Target sequence: MSLRSILTITAICLAGTLQAQDQKPKALALVKEAVAFAKKNGKEALLKETNQGQGRFHVKSGDDLYIFIYDMTGVCQAIGFQSQMVGVNRWGVKDPDGKLFLQEMISLAKTKGSGWVDYKYPNPKSGKIEAKTSYVEFLDGWMVGCGIYK

Starting binder sequence: QDDFEEVKKILSGAEKDRDGIRKVFKKLFQSEISEDAAKQFIKDLLKVITDKDAKKRLRKIFKKQAGKDLDSFVLVLALRLN

Predicted complex (target, then binder):
């Protein structure tokens, strides 16, 4: 195996690794931005900018990053992808492995202020249920989150 | 052919049934992510659609998807609508 072949293989692997790492920092940054936005402009302004199709925290064309917001009881306050979910209590929803992912997110936000939760969720882009991880953060009685597909 | 887009088209055109369709989606969003929940969603959806031709088209698509990955199809459909 030539030195050039070894370097090519290494570069491809590194580029793929960097791309995955870039998405986690982007999700974390978006949550931090949403929380800061709400602290400056109010919680109602955050809901508007998340739920509206051209809103700052709504999913962008060709992207799969969006803000979701739940209260401490599991009621969806905003979701930057699917408006029909707003007002729905999802407290008891299990992923395909039986994981109560929303309860874990809310518990993490309440007890530690922030963190990452791993679960399985439908990916609207691929059309399949895939592994997902989400960064979540507490905001005055809300859990604010953003996830990436692994 | 893209079955997600065909279902979206059918449901968008079912304006008389809009409130019933919303109720069926709400129930899905509260359900566990499973094949049983996907099957129940299809049952509930077909009950609330009043147009016979729309029902027939939906049954054909969902029967086709039942031989593949039904829960992924139903849940991704739910996320792609609106």
């Amino acid at each position: 195996m030539s030195l050039r072949s070894i370097l090519t293989i290494t570069a491809i692997c590194l580029a793929g690794t960097l791309q995955a790492q870039d998405q986690k920092p982007k999700a974390l940054a978006l949550v931090k931005e949403a929380v800061a936005f709400a602290k400056k402009n109010g919680k109602e302004a955050l809901l508007k900018e998340t739920n509206q199709g051209q809103g700052r925290f709504h999913v962008k064309s060709g992207d799969d990053l969006y803000i979701f917001i739940y209260d401490m009881t599991g009621v969806c306050q905003a979701i930057g992808f699917q408006s029909q979910m707003v007002g729905v209590n999802r407290w008891g929803v299990k992923d395909p492995d039986g994981k109560l992912f929303l309860q874990e997110m809310i518990s993490l936000a309440k007890t530690k202020g922030s963190g990452w939760v791993d679960y399985k969720y439908p990916n609207p882009k691929s059309g399949k249920i895939e592994a997902k991880t989400s960064y979540v953060e507490f905001l005055d009685g809300w859990m604010v989150g953003c996830g990436i597909y692994k | 052919q893209d079955d997600f887009e065909e279902v979206k088209k059918i449901l968008s055109g079912a304006e008389k049934d809009r409130d019933g369709i919303r109720k069926v989606f709400k129930k899905l969003f509260q359900s566990e992510i499973s094949e049983d929940a996907a099957k129940q969603f299809i049952k509930d959806l077909l009950k609330v659609i009043t147009d016979k031709d729309a029902k027939k088209r939906l049954r054909k698509i969902f029967k086709k998807q039942a031989g593949k990955d039904l829960d992924s199809f139903v849940l991704v459909l739910a996320l792609r609508l609106n």

The target was a Cache domain-containing protein from Acidobacteriota, and the binder an 82-residue minibinder. The site comprised two stretches of the target: loops and short helical pieces from F81 to F101, and two strands with their connecting loop from K120 to I129. Binder helix 2 and the loop after it lay mainly along the first stretch. Helix 5 lay against the second and, with the binder's tail, reached back to target F81 and Q82.

All structures and binding effects described here were computed, not measured. Each variant was built on the best design so far, called the template, and compared with it.

## Variant 1: Q30L

Binder Q30, on helix 2, rested against target V88 and hydrogen-bonded to the backbone of N89. Replacing it with leucine was strongly disfavored by the calculation, and no reliable binding pose emerged. Leucine is similar in size but lacks the amide, which suggested that this position needed some polar character.

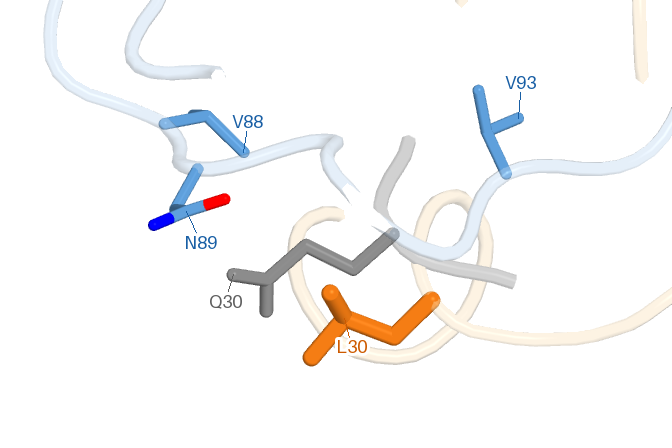
Q30L beside target V88, N89 and V93, with the old side chain in gray, the new one in orange and target residues in blue. Dashes in these pictures mark polar contacts in a single prediction; the text follows the consensus of the predictions, so the two can differ.

## Variant 2: K26R

One helical turn earlier, binder K26 also leaned on target V88. With arginine there, the design was expected to be a stronger binder, and it became the template. R26 kept the V88 contact and added hydrogen bonds to the backbone of target Q84 and V86, while binder D71 settled against target I129. The likely advantage was the guanidinium group, whose several donors can engage more than one backbone carbonyl at once.

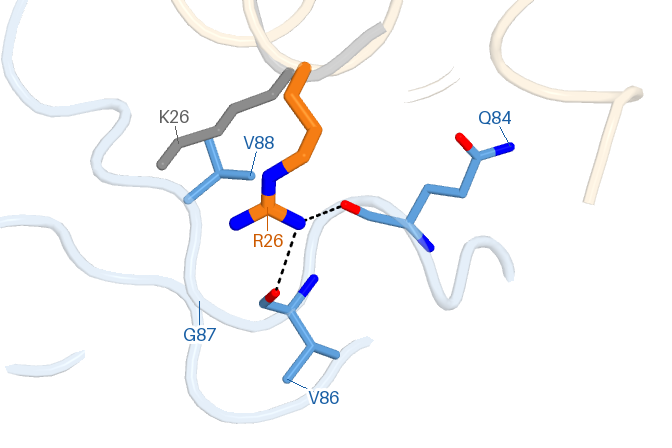
K26R with target Q84, V86, G87 and V88.

## Variant 3: N82Q

The binder's last residue, N82, hydrogen-bonded to the backbone of target S83. Lengthening it to glutamine left predicted binding about the same, so the template stayed. The new side chain gave up that bond and lay against the target's own Q82, perhaps an even trade for a flexible chain end.

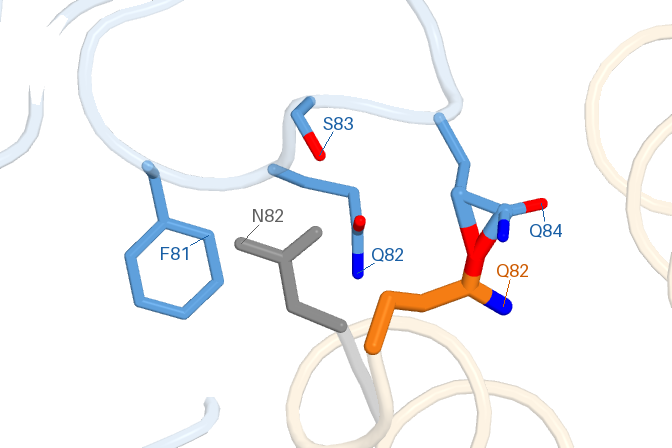
Binder N82Q with target F81, Q82, S83 and Q84.

## Variant 4: R26G/R80G

Two binder arginines became glycine: R26, which engaged target Q84, V86 and V88, and R80 on helix 5, which touched target P124 and bonded to its backbone. The calculation heavily disfavored the pair and could not place the binder with confidence. Lost contacts and glycine's tendency to loosen helices were both plausible causes, and the two substitutions could not be judged separately.

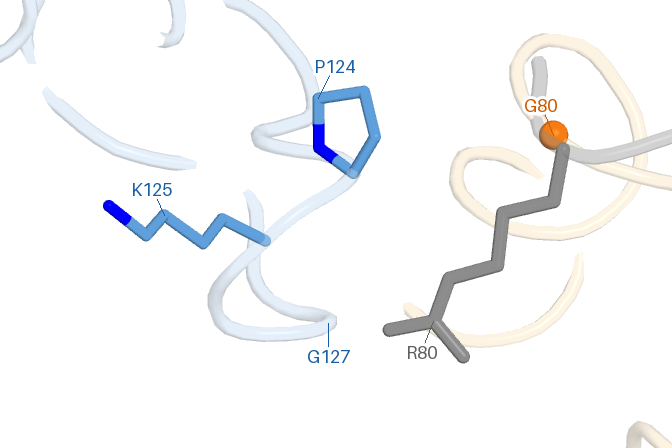
R80G near target P124, K125 and G127, with the variant superimposed on the template's pose.

## Variant 5: F29L

Binder F29, on helix 2, spread its ring across target Q82, Q84 and M85, and its backbone bonded to R90. The leucine variant was expected to be a weaker binder. L29 retained M85 and the R90 bond and reached target V88, but lost both glutamines. Elsewhere, binder R26 gained a bond to the backbone of target G87, and binder R80 lost its packing against target P124. Leucine probably could not cover as much of this surface as a flat ring.

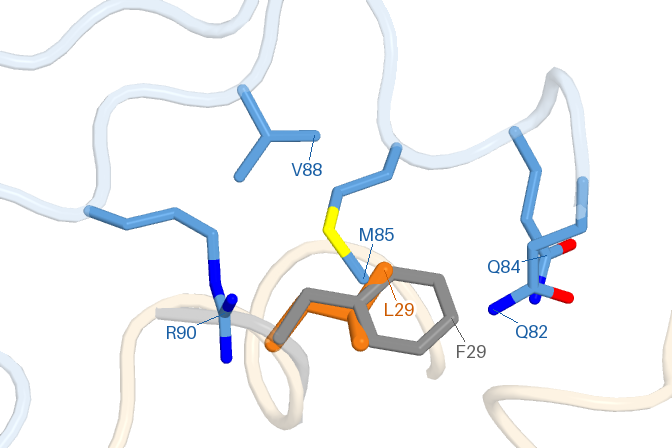
F29L among target Q82, Q84, M85, V88 and R90.

## Variant 6: I33T

In the loop after helix 2, binder I33 made a backbone-to-backbone hydrogen bond with target K94 and nestled against D95, P96 and Y121. Threonine was disfavored by a wide margin in the calculation. It added a bond to the K94 backbone but no longer reached Y121. Binder Q30 also lost its bond to target N89, and contacts around target K128 and I129 were rearranged. A side chain both short and polar may have filled this spot poorly.

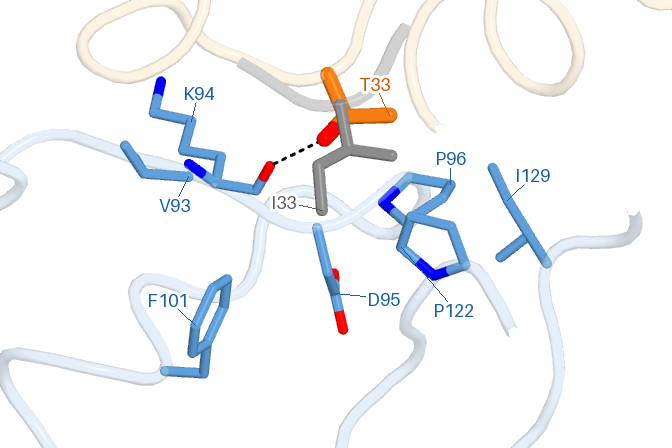
I33T with target V93, K94, D95, P96, F101, P122 and I129.

## Variant 7: A78K

Binder A78, on helix 5, met the target through a hydrogen bond from its backbone to target Q82. Lysine here was expected to give a much weaker binder, and no convincing complex formed in the model. The alanine probably sat where there was little room for a long side chain.

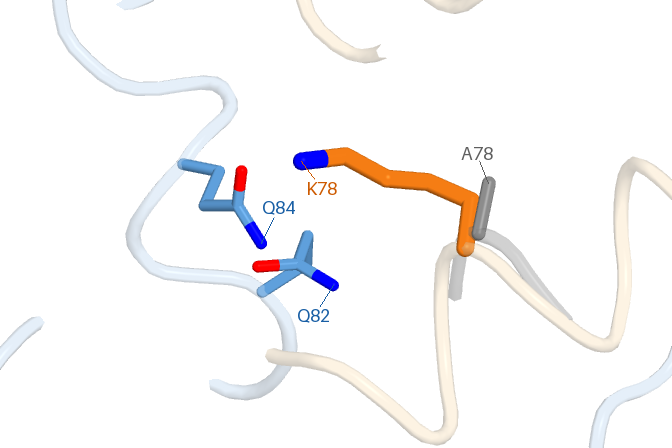
A78K near target Q82 and Q84, with the variant superimposed on the template's pose.

## Variant 8: S72D

Binder S72, earlier in helix 5, touched target K128 and bonded to the backbone of I129. The calculation disfavored aspartate in its place. D72 preserved both interactions and also pressed against I129, while binder D71 lost its contact there. No salt bridge to K128 appeared, so the added charge may have been poorly compensated, although the contacts gave no clear explanation.

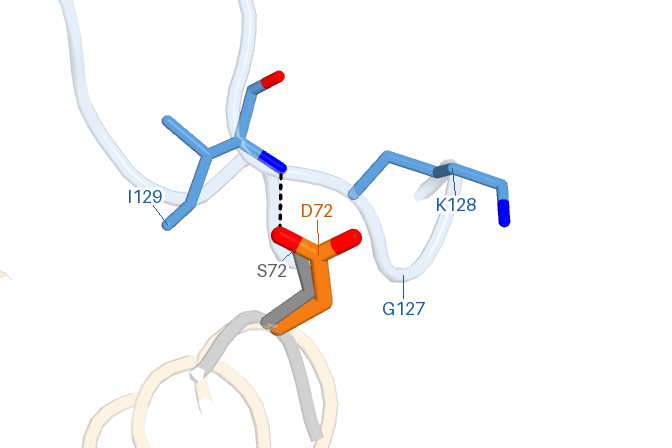
S72D with target G127, K128 and I129.

## Variant 9: F25I

Binder F25, on helix 2, only grazed target Q84. The isoleucine variant was expected to be a much stronger binder and became the template, now carrying F25I/K26R. I25 made firm contact with Q84, although binder R80 lost its packing against target P124. The compact, branched side chain seemed to fit beside Q84 more comfortably than the ring had.

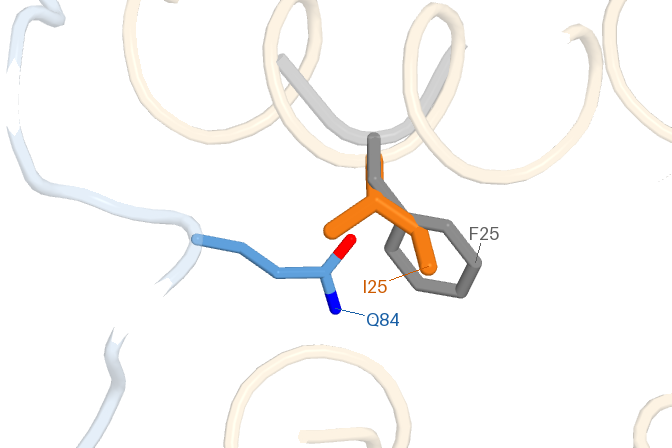
F25I beside target Q84.

## Variant 10: S31A/D69A

Alanine replaced two binder loop residues: S31, which brushed target V93, and D69, which had no consistent target contact. Together they were strongly disfavored by the calculation. Neither position changed its own contacts, but binder S72 lost its bond to target I129, while binder R80 regained its packing on target P124. Serine and aspartate often stabilize turns and helix ends, so an indirect effect on the binder's shape was possible, from either substitution or both.

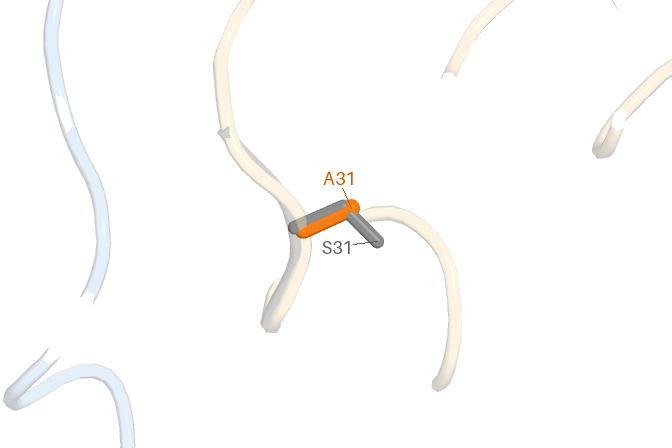
S31A, with no target residue near enough to be drawn.

## Variant 11: R22D

Binder R22, on helix 2, made only glancing contact with target Q84. Reversing its charge with aspartate produced what was expected to be a far weaker binder. D22 formed a hydrogen bond to Q84, but the backbone of binder L81 lost its bond to that same residue. The aspartate may have drawn Q84 away from the binder's tail, or the charge reversal may itself have been costly.

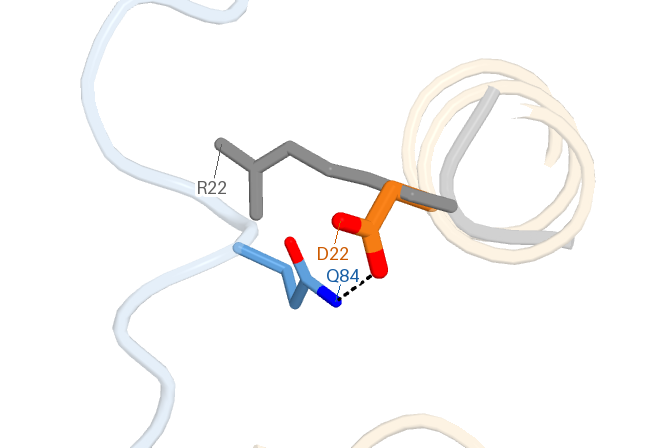
R22D beside target Q84.

## Variant 12: A78Y

Tyrosine was placed at binder A78, whose backbone bonded to target Q82. The calculation sharply disfavored it and found no trustworthy pose. Since lysine and tyrosine have little in common except being much larger than alanine, crowding was the simplest inference.

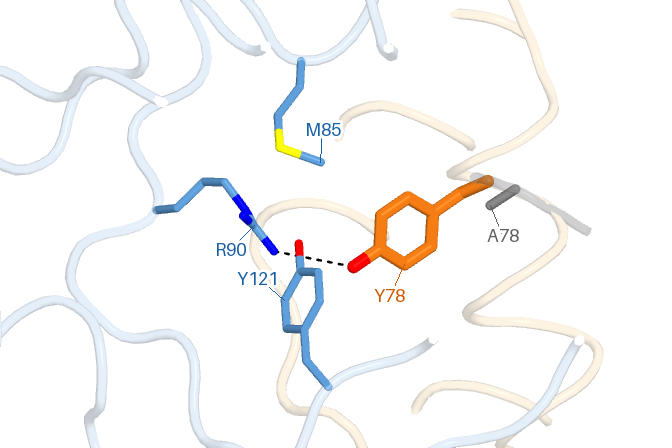
A78Y with target M85, R90 and Y121.

## Variant 13: N82Q

Glutamine was tried at the binder's terminus on the current template, where N82 touched target Q82 and bonded to the backbones of F81 and S83 and to the S83 side chain. It was neither favored nor disfavored to any clear degree by the calculation, and was not kept. Of those contacts only the F81 bond remained, while binder F4 picked up target G127. The terminal hydrogen bonds apparently contributed little, as is common for bonds exposed to water.

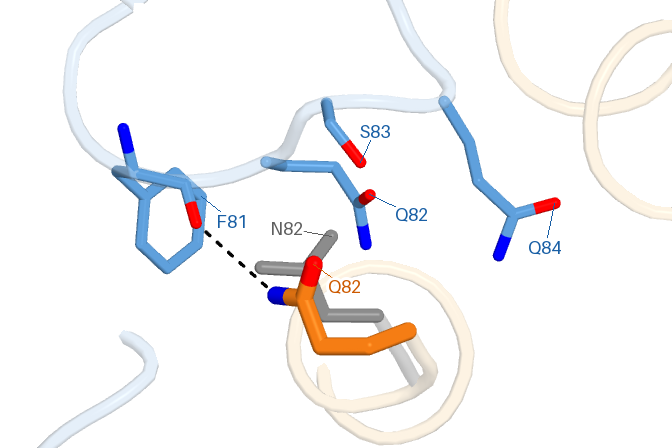
Binder N82Q alongside target F81, Q82, S83 and Q84.

## Variant 14: R26Q/F29H

On helix 2, glutamine replaced binder R26, which bridged the backbones of target Q84 and V86 and touched V88. Histidine replaced binder F29, which covered target Q82, Q84 and M85. This variant was expected to be a much weaker binder.

Q26 lost the V86 bond, and the H29 ring touched only M85. The bond from binder L81 to target Q84 also disappeared, and extra helix 5 contacts with target Y121, P122 and P124 did not compensate. Both substitutions thinned the contacts with one target segment, so either could have been responsible.

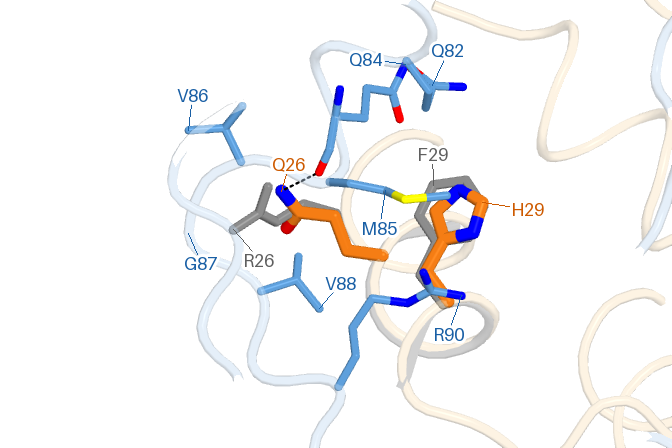
R26Q/F29H with target Q82, Q84, M85, V86, V88 and R90.

## Variant 15: R26D

Here binder R26 alone, the partner of target Q84, V86 and V88, became aspartate. The substitution was heavily disfavored by the calculation, leaving the binder's position uncertain. Aspartate is short and, when charged, has no side-chain donor to offer backbone carbonyls, which fitted the role inferred for arginine.

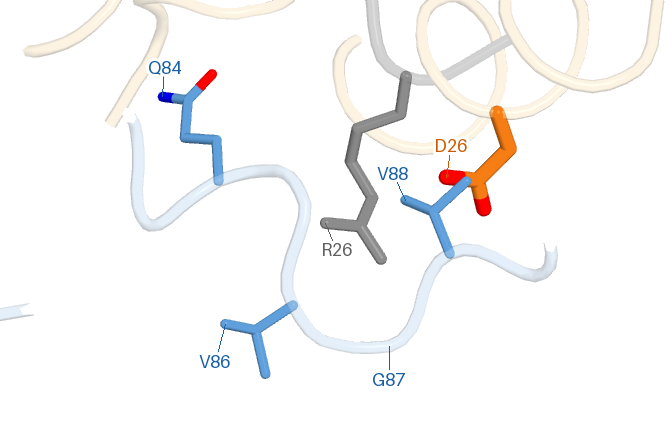
R26D with target Q84, V86, G87 and V88.

## Variant 16: I33Q

Glutamine replaced binder I33, which paired with the backbone of target K94 and touched D95, P96 and Y121. The variant was expected to bind about as well as the template, which was retained. Q33 kept all but Y121 and added a bond to the backbone of target K120, while helix 5 gained contacts with target P122 and I129.

As with threonine, binder Q30 lost its bond to target N89. Neither that loss nor the loss of Y121 was therefore enough to explain I33T, and the missing N89 bond was probably not the whole story for Q30L. Glutamine's greater reach may have let it compensate where threonine could not.

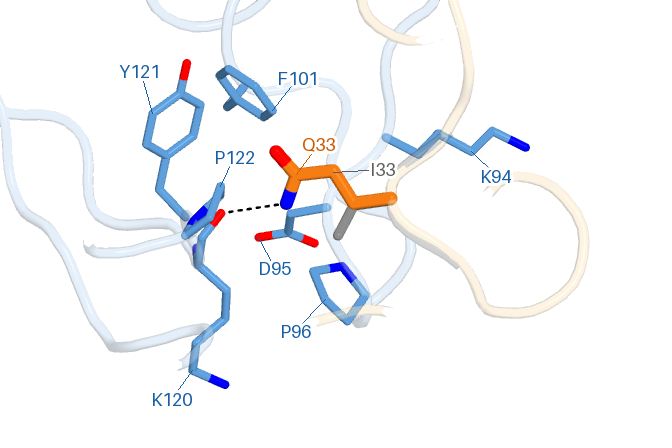
I33Q with target K94, D95, P96, F101, K120, Y121 and P122.

## Variant 17: I25Y/E32Y

Tyrosines replaced binder I25, which sat against target Q84, and binder loop residue E32, which scarcely reached target K94. The result was expected to be a far weaker binder, with no dependable pose. A ring at position 25 had already fared worse than isoleucine, making I25Y a reasonable suspect, but E32Y was never tested alone.

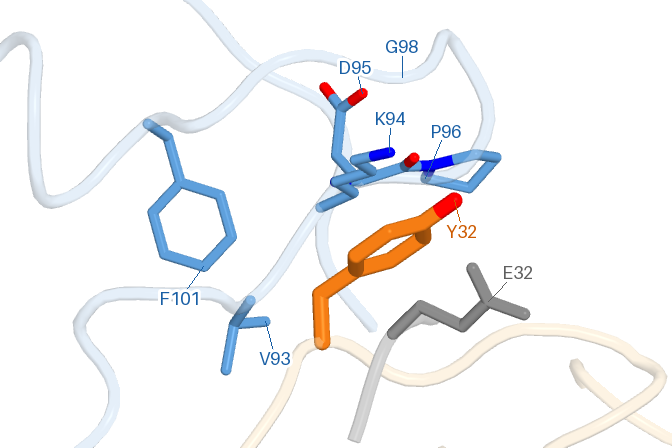
E32Y near target V93, K94, D95, P96, G98 and F101, with the variant superimposed on the template's pose.

## Variant 18: D71N/L75H

On helix 5, binder D71, which touched target I129, became asparagine, and binder L75, which touched target P122, became histidine. The calculation strongly favored the pair, and both were carried forward. Each new residue kept its predecessor's partner. The gains appeared elsewhere, with binder F4 meeting target G127 and binder I33 reaching target V93 and F101. Removing a charge beside I129, or laying a ring against P122, may have seated the binder better, but neither substitution could be credited individually.

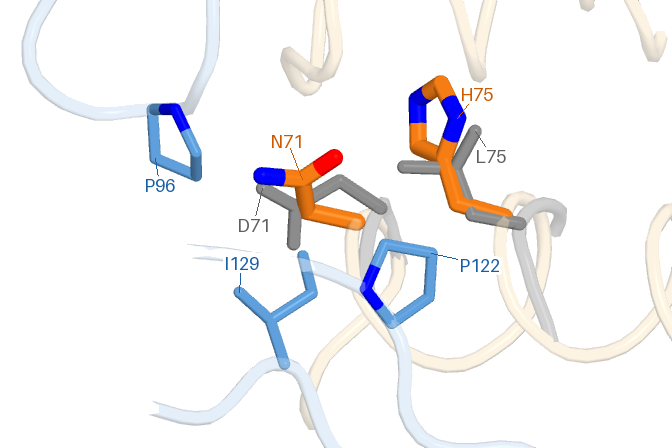
D71N/L75H with target P96, P122 and I129.

## The final design

The best design was variant 18, carrying F25I/K26R/D71N/L75H. It was expected to be a much stronger binder than the starting sequence, and its interface was predicted with confidence.

Final binder sequence: QDDFEEVKKILSGAEKDRDGIRKVIRKLFQSEISEDAAKQFIKDLLKVITDKDAKKRLRKIFKKQAGKDLNSFVHVLALRLN

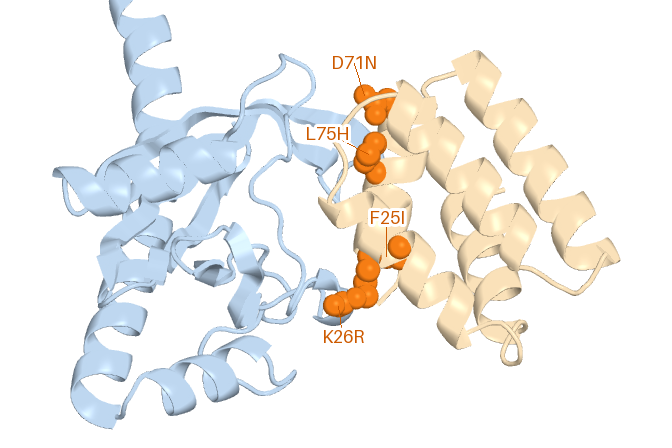
The whole final complex, with the target in pale blue, the binder in pale orange and the side chains that differ from the start as orange spheres.

Against the target segment from Q82 to R90, the predictions favored a helix presenting a compact, branched hydrophobe at binder position 25, arginine at 26 to bond with the target backbone, phenylalanine at 29 and glutamine at 30. Beside target P96, binder position 33 appeared to need reach, with isoleucine and glutamine both serving. Along the target strands, the predictions favored binder N71 and H75 as a pair, with serine at 72. Binder position 78 was best left as a small alanine, while the terminus accepted either amide.

The predictions argued against aspartate at binder positions 22, 26 and 72, leucine at 29 or 30, threonine at 33, an aromatic ring at 25 and bulk at 78. They also disfavored removing the side chains of binder R26 and R80 together, or trimming binder S31 and D69 together, even though those two loop residues hardly met the target.